# Shaping a helical minibinder against RsfS

A tryptophan on a β-strand, with nonpolar side chains and charged residues for company, marks the binding site considered here. It belongs to RsfS, the bacterial ribosomal silencing factor. The starting binder was a 93-residue miniprotein that faced this site with its second and third helices.

Target sequence: MTSRSRGGGGTRGGAGRPAKRAVVPARAALRLVTEALLDRKAVEPLVLDLRELSAATDYFVIVSGTSDAHVRGMAEHLMTALAPHGIAPHHVEGLTQGRWVLLDYVDFVVHVFHPELRAFYQLERLWGDAPVLAGDTRDGGPS

Starting binder sequence: HLTELEEFEIEYRRLYREYEEAKRRGDVEEIERLYDESFDLLKRYVEYLRERKRRGDPISEEETRRARELLIGIIVLILFLAYIINEAERRRR

Here is the predicted structure of the unmutated complex.
Amino acid sequence: MTSRSRGGGGTRGGAGRPAKRAVVPARAALRLVTEALLDRKAVEPLVLDLRELSAATDYFVIVSGTSDAHVRGMAEHLMTALAPHGIAPHHVEGLTQGRWVLLDYVDFVVHVFHPELRAFYQLERLWGDAPVLAGDTRDGGPS
Amino acid sequence: HLTELEEFEIEYRRLYREYEEAKRRGDVEEIERLYDESFDLLKRYVEYLRERKRRGDPISEEETRRARELLIGIIVLILFLAYIINEAERRRR
């Protein structure tokens, strides 16, 4: 109970940026997410609707990349694409390694997997009975 | 008298502690065991969340936040374990 509460932030007169985010409905945020991931060639995107099955979060978005760099690049692009809309993750894990990146946006969680990780299929199977939101990601139309 | 959520939190903290110890020792067999056990915890926790949602139990904002943090915590633990297993598999090739 020492460092942060006494941190030097007070000496330069408010270094923090006020960020007043507009509330974006989760469904609209999901469209932004899927568009950003497909723009960077996400593999096998899947959106699981957890609203009837979970009290903890409303959606999982699960995609694969093809390499560590691709996984990292997709995750970074997603964050960059959502920021102008006032949508920022609460928690990001695994970004440096590029093997399994978790981006926790509270109302939805995005998982970006390297193709070698067996957890991808195990995680998907946990919610195998959840409704899959349509959005046929194989439409082939450019975003 | 622990709530079900508190019981899951205790099990998670035990697994996390065991993961940290196994990582320090480089004990890949223990890491693999912990991966399976942590996924089992996730399965049981997801079923608990489903049942709680189905029952319509009233949930405070604080309890909702705790439940979500635990879900994310368990998944992140599995993510850490999966990374180590994947690295060990790559080195054996």

All structures were computed, and the effect of each edit was inferred from how a model scored the predicted interface, with nothing measured. Each design carried two edits to the binder and was compared with the best sequence up to that point, called the working design.

## 1. Leu42→Met and Arg50→Val

Predicted binding was much weaker with Leu42→Met and Arg50→Val, both in helix 2. Met42 touched the target's Leu126, as leucine had. Arg50 had rested against target Leu53, hydrogen-bonded to the backbone of Leu126 and formed a salt bridge with Asp129. The short, uncharged valine kept only the Leu53 contact. Losing those polar links was a plausible cause, although neither edit was tested alone. The starting sequence remained the working design.

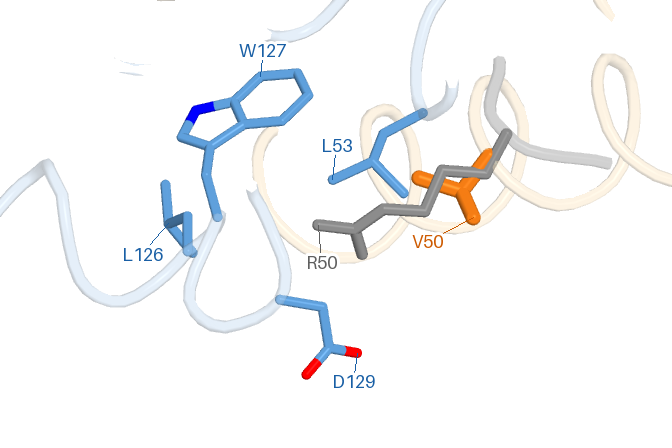
Arg50→Val, with the old side chain in gray, the new one in orange, and target residues Leu53, Leu126, Trp127 and Asp129 in blue. In every panel, a dashed line is a polar contact in that particular model; the description keeps to bonds found in a majority of the models.

## 2. Arg50→Glu and Leu71→Met

Combining Arg50→Glu with Leu71→Met gave a design far inferior by the score. It could not be placed reliably on the target, so its contacts were unknown. Glutamate would plausibly be repelled by target Asp129, but an effect from replacing Leu71, which had touched target Ala56 from helix 3, could not be excluded. Both edits were dropped.

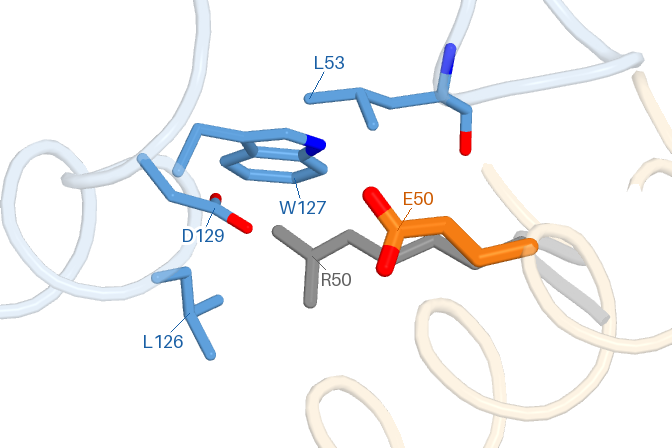
Arg50→Glu, with the variant laid onto the earlier pose beside target Leu53, Leu126, Trp127 and Asp129.

## 3. Lys43→Arg and Arg68→Lys

Lys43→Arg and Arg68→Lys greatly reduced predicted binding, though both preserved charge. Position 43 still touched target Leu126. In helix 3, Arg68 had formed a salt bridge with target Asp104 and touched Ala56 and Val106, whereas lysine kept Ala56 and paired with target Asp58.

The binder shifted, gaining some nonpolar contacts and losing others, and its Arg50 lost the bridge to target Asp129. Lysine's shorter reach may have favored a different partner and a poorer placement. Neither edit was kept.

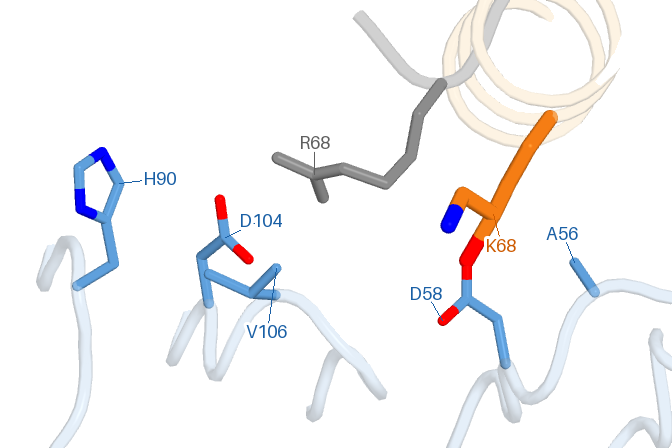
Arg68→Lys among target Ala56, Asp58, Asp104 and Val106.

## 4. Arg50→Ala and Ile72→Val

The design with Arg50→Ala and Ile72→Val was expected to be a much weaker binder. Alanine only grazed target Leu53 and offered nothing to Leu126 or Asp129. Ile72 in helix 3 had leaned on target Asp104, which valine scarcely reached. Both edits shortened a side chain and gave up contact, so either could have contributed, and the working design stayed as it was.

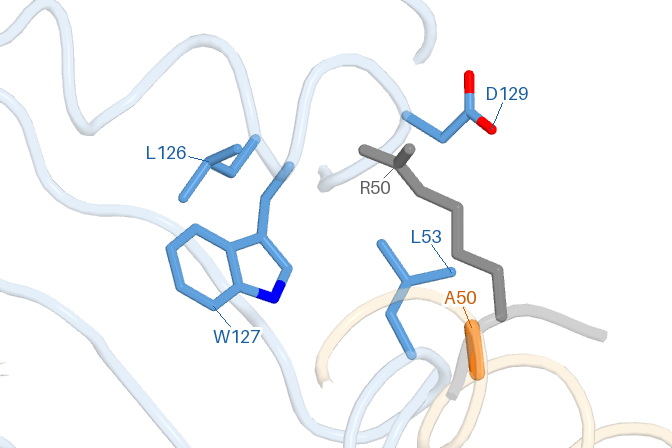
Arg50→Ala facing target Leu53, Leu126, Trp127 and Asp129.

## 5. Lys53→His and Leu79→Met

Lys53→His and Leu79→Met left predicted binding essentially unchanged. In helix 2, histidine lost lysine's hydrogen bond to the backbone of target Arg51 but lay along the same loop, from Glu52 to Ser54. In helix 3, the flexible Met79 kept leucine's contacts with target Glu93 and Trp100 and added Leu102. The edits may have been individually mild or may have offset each other. They were not carried forward.

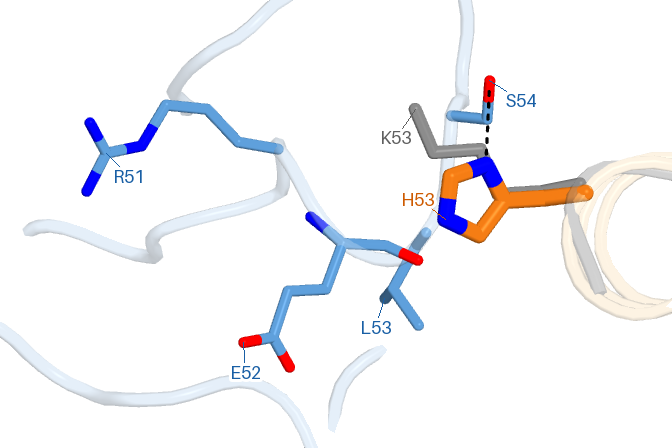
Lys53→His beside target Arg51, Glu52, Leu53 and Ser54, with the old binder laid onto the new pose.

## 6. Ile75→Leu and Asn86→Asp

With Ile75→Leu and Asn86→Asp in helix 3, predicted binding improved. Asn86 had hydrogen-bonded to target Arg99 and Glu116. Aspartate formed a salt bridge with that arginine and stayed against target Leu117. Ile75 had touched target Phe60, Trp100 and Leu102, while leucine touched only Leu102 in this model. The new charge pair offered the readier explanation, though its share could not be separated. Both edits entered the working design.

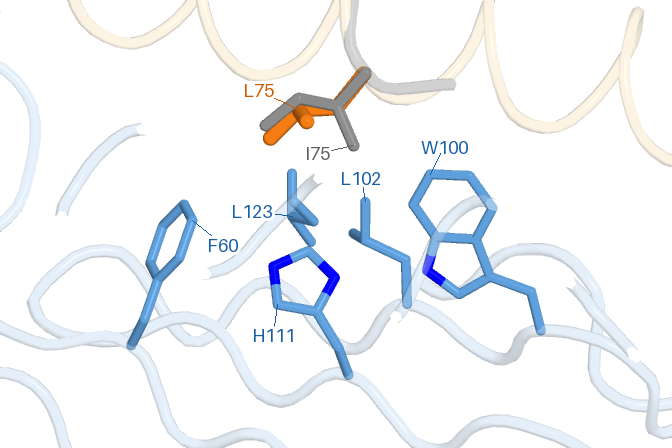
Ile75→Leu among target Phe60, Trp100, Leu102 and His111.

## 7. Leu42→Val and Ile72→Arg

Leu42→Val with Ile72→Arg made predicted binding much weaker. Val42 still met target Leu126, and Arg72 added a salt bridge to target Asp104. Elsewhere, contacts were traded: binder Leu71 gained target Trp127, for example, while binder Leu75 lost target Leu102. These changes did not clearly explain so large a drop, but they showed that an added salt bridge need not mean a better design. The pair was discarded.

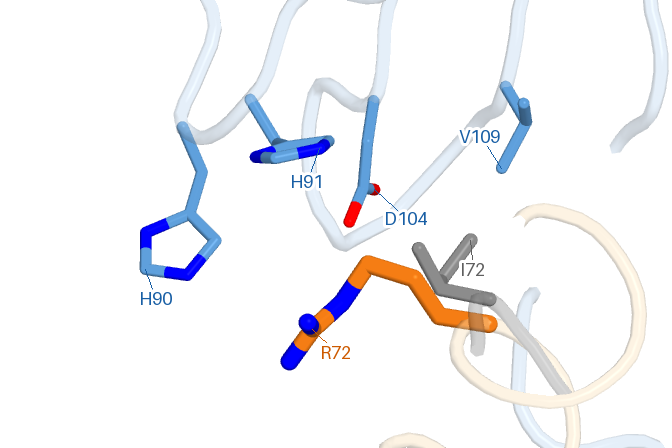
Ile72→Arg near target His90, His91, Asp104 and Val109.

## 8. Leu49→Gln and Phe80→Arg

The design carrying Leu49→Gln and Phe80→Arg was superior by the score. Leu49 in helix 2 had only brushed the target loop around Ser54. Glutamine settled against that serine and hydrogen-bonded to the backbone of neighboring Ala55. In helix 3, Arg80 formed a salt bridge with target Glu93, where phenylalanine had simply made contact. Binder Leu71 also gained target Thr57 and Phe60.

Each edit put a polar side chain opposite a polar group, which probably suited these parts of the site. Both were kept.

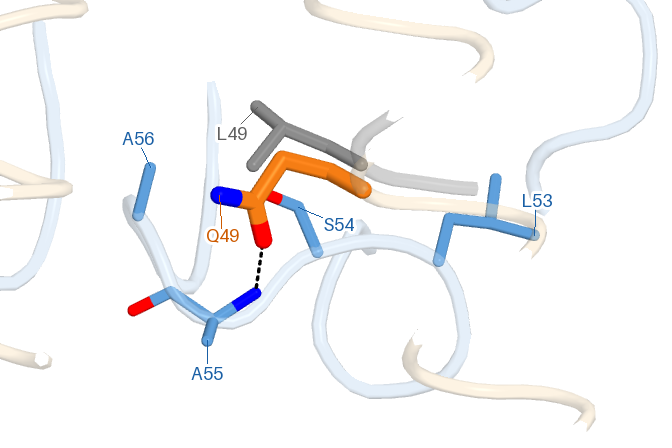
Leu49→Gln alongside target Leu53, Ser54, Ala55 and Ala56.

## 9. Gln49→Asn and Ala82→Ile

Predicted binding was about the same after Gln49→Asn and Ala82→Ile. The shorter amide still touched target Ser54 but lost the hydrogen bond to Ala55. In helix 3, the larger Ile82 added target Trp100 to alanine's contact with Tyr121, while binder Leu71 lost target Thr57 and Phe60. Gains and losses may have balanced, and the working design was retained.

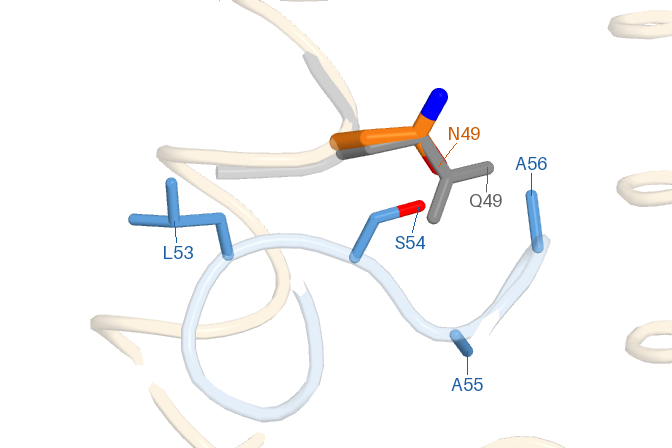
Gln49→Asn beside target Leu53, Ser54, Ala55 and Ala56.

## 10. Gln49→Met and Leu79→Phe

Gln49→Met and Leu79→Phe sharply reduced predicted binding. Methionine touched target Ala55 without replacing glutamine's hydrogen bond, and binder Lys53 and Ala67 lost contacts with the same loop. Phe79 kept target Glu93 and Trp100 and added Gly94. A looser hold on the loop, a poorly accommodated rigid ring, or both could have been responsible. Neither edit was adopted.

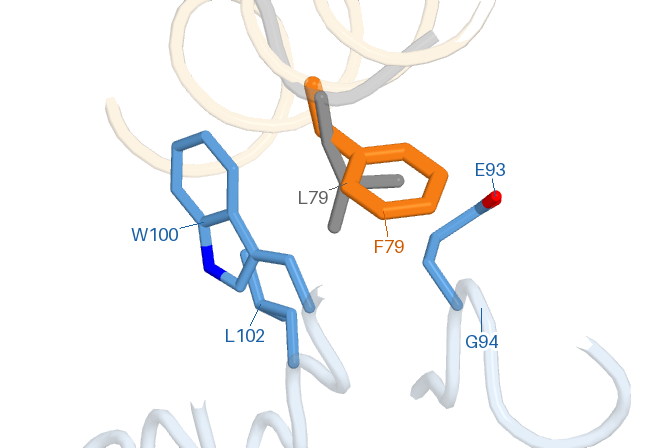
Leu79→Phe against target Glu93, Gly94, Trp100 and Leu102.

## 11. Leu71→Ile and Val76→Asn

Leu71→Ile and Val76→Asn, both in helix 3, produced a design that was far inferior by the score. Isoleucine, which branches closer to the backbone than leucine, kept target Ala56 but lost Thr57 and Phe60. Asn76 stayed against target Glu93 and gained a hydrogen bond to His91. Binder Arg50 also lost its backbone hydrogen bond with target Leu53. The new bond apparently could not make up for the poorer fit, and the edits were dropped.

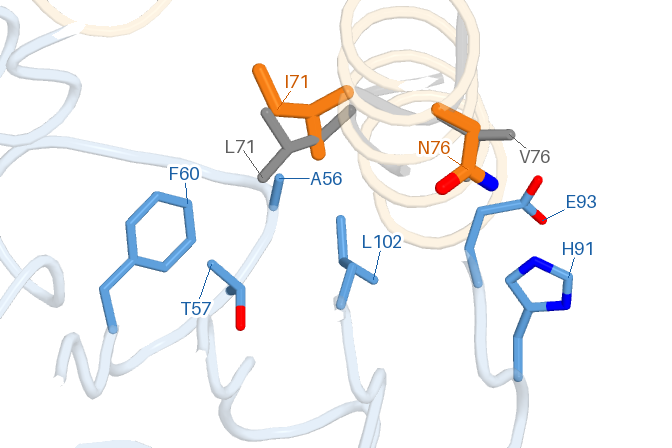
Leu71→Ile and Val76→Asn with target Ala56, Thr57, Phe60, His91 and Glu93.

## 12. Leu42→Asp and Val46→Ala

With Leu42→Asp and Val46→Ala in helix 2, the design was expected to be a stronger binder. Asp42 exchanged leucine's contact with target Leu126 for a hydrogen bond to Tyr121, and the smaller Ala46 still touched target Trp127. Binder Tyr35 and Phe39 gained target Phe120 and Tyr121, respectively, while binder Gln49 moved its hydrogen bond from target Ala55 to Ser54.

Less bulk and a new polar link may together have seated the helix better against the target's aromatic residues. This became the working design.

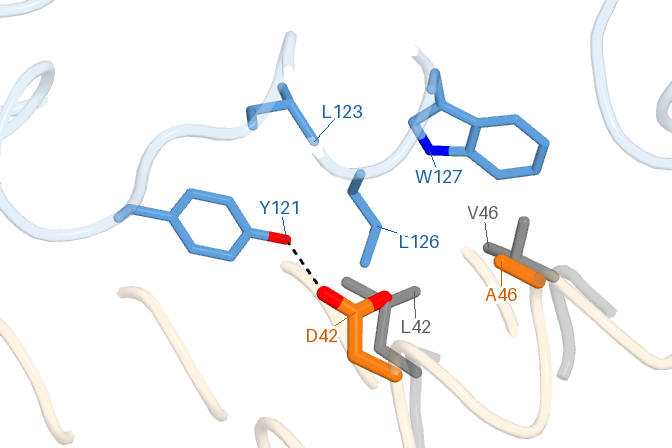
Leu42→Asp and Val46→Ala facing target Tyr121, Leu123, Leu126 and Trp127.

## 13. Lys53→Phe and Arg90→Ala

Lys53→Phe and Arg90→Ala weakened predicted binding. Phenylalanine stayed on the target loop but lacked lysine's hydrogen bond to the Arg51 backbone. Near the end of helix 3, Ala90 removed a positive charge close to target Arg99, but also any steady contact at that position. Binder Ala82 and Ile85 lost target Phe120, and binder Arg93 lost its salt bridge with target Glu116. These losses may have outweighed any relief of repulsion, and the edits were set aside.

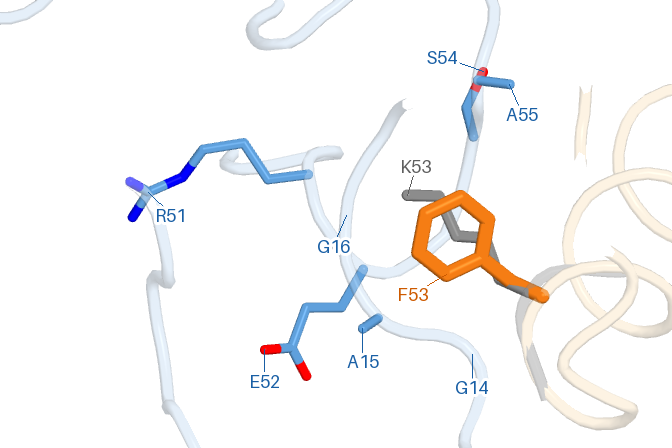
Lys53→Phe near target Arg51, Glu52, Ser54 and Ala55, with the old binder laid onto the new pose.

## 14. Arg50→Tyr and Asp86→Ala

After Arg50→Tyr and Asp86→Ala, predicted binding was greatly reduced. Tyrosine held on to target Leu53 but lost arginine's links to Leu126, Trp127 and Asp129. Ala86 gave up the salt bridge to target Arg99 and hardly reached Leu117. The binder changed position, plausibly because each interface helix had lost a charged anchor. Neither edit was kept.

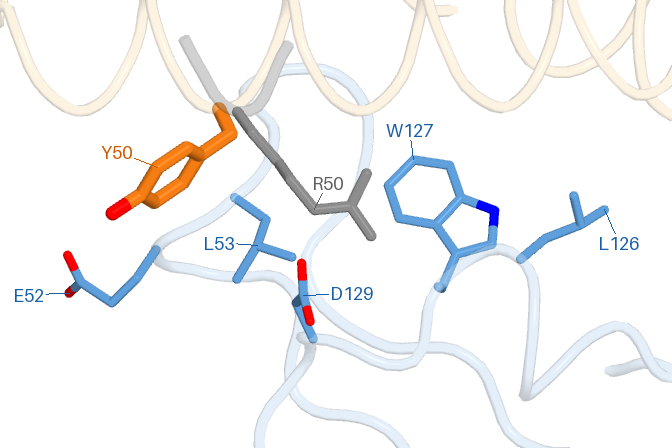
Arg50→Tyr among target Leu53, Leu126, Trp127 and Asp129.

## 15. Arg50→Lys and Tyr83→Thr

Arg50→Lys with Tyr83→Thr was comparable to the working design by the score. Lysine reproduced arginine's contacts, including the hydrogen bond to target Leu126 and the bridge to Asp129. This supported the inference that position 50 suited a long, positive side chain.

Tyr83 in helix 3 had hydrogen-bonded to the backbone of target Gly94, Arg99 and Trp100, whereas threonine merely skimmed Gln97. The contacts did not explain why that loss cost so little. The working design did not change.

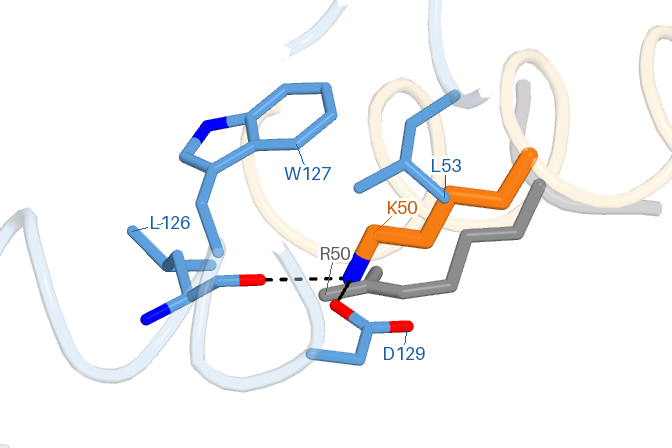
Arg50→Lys beside target Leu53, Leu126, Trp127 and Asp129.

## 16. Arg68→Glu and Ile72→Leu

Arg68→Glu and Ile72→Leu gave a design expected to bind more weakly. Glutamate kept target Ala56 but lost Val106 and the bridge to Asp104, pairing with target Arg17 instead. Leu72 still touched target Asp104 and added His91. As in design 3, a different charge partner may have been a poor substitute for Asp104, though the second edit could also have mattered. Both were dropped.

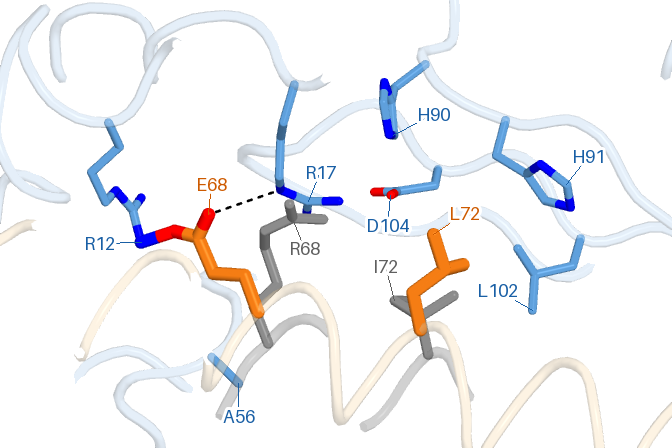
Arg68→Glu and Ile72→Leu with target Arg17, Ala56, His91 and Asp104.

## The resulting binder

Design 12 was the best overall, with a confidently modelled interface and much stronger predicted binding than the start. It carried Leu42→Asp, Val46→Ala, Leu49→Gln, Ile75→Leu, Phe80→Arg and Asn86→Asp.

Final binder sequence: HLTELEEFEIEYRRLYREYEEAKRRGDVEEIERLYDESFDLDKRYAEYQRERKRRGDPISEEETRRARELLIGILVLILRLAYIIDEAERRRR

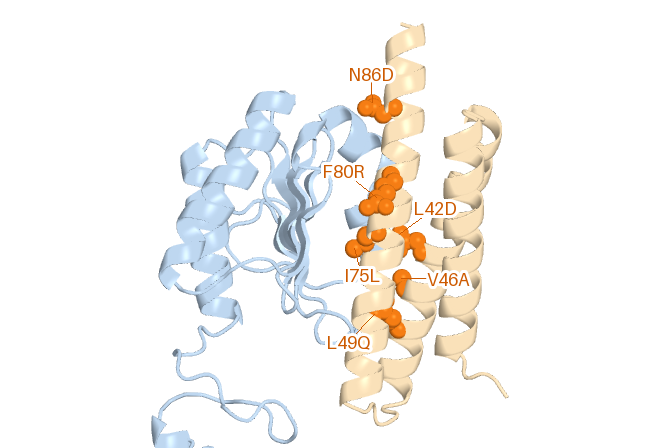
The whole final complex, with the target in pale blue, the binder in pale orange and the side chains that differ from the start as orange spheres.

## What the predictions favored against RsfS

Because edits came in pairs, the preferences at single positions remained inferences. The most consistent was for a long, positive side chain at binder position 50, reaching target Asp129 and the Leu126 backbone. Arginine and lysine both served, while every design with valine, glutamate, alanine or tyrosine there had much weaker predicted binding. Matched charges were also favored along helix 3, where binder Arg68, Arg80 and Asp86 met target Asp104, Glu93 and Arg99, respectively.

Among those charges, the favored design placed aliphatic side chains: Leu71, Leu75, Ile78 and Leu79 covered the target surface formed by Phe60, Trp100, Leu102 and Tyr121. On helix 2, the predictions favored hydrogen bonds from Gln49 and Lys53 to the target loop spanning Arg51 to Ser54. They also favored binder Asp42 together with a small Ala46, opposite target Tyr121 and Trp127.

The predictions argued against removing the charge at binder position 50, drawing position 68 away from target Asp104, or making position 49 nonpolar. They also counselled caution at binder Leu71 and Ile72, since every design that replaced either had weaker predicted binding, even when the new side chain closely resembled the old.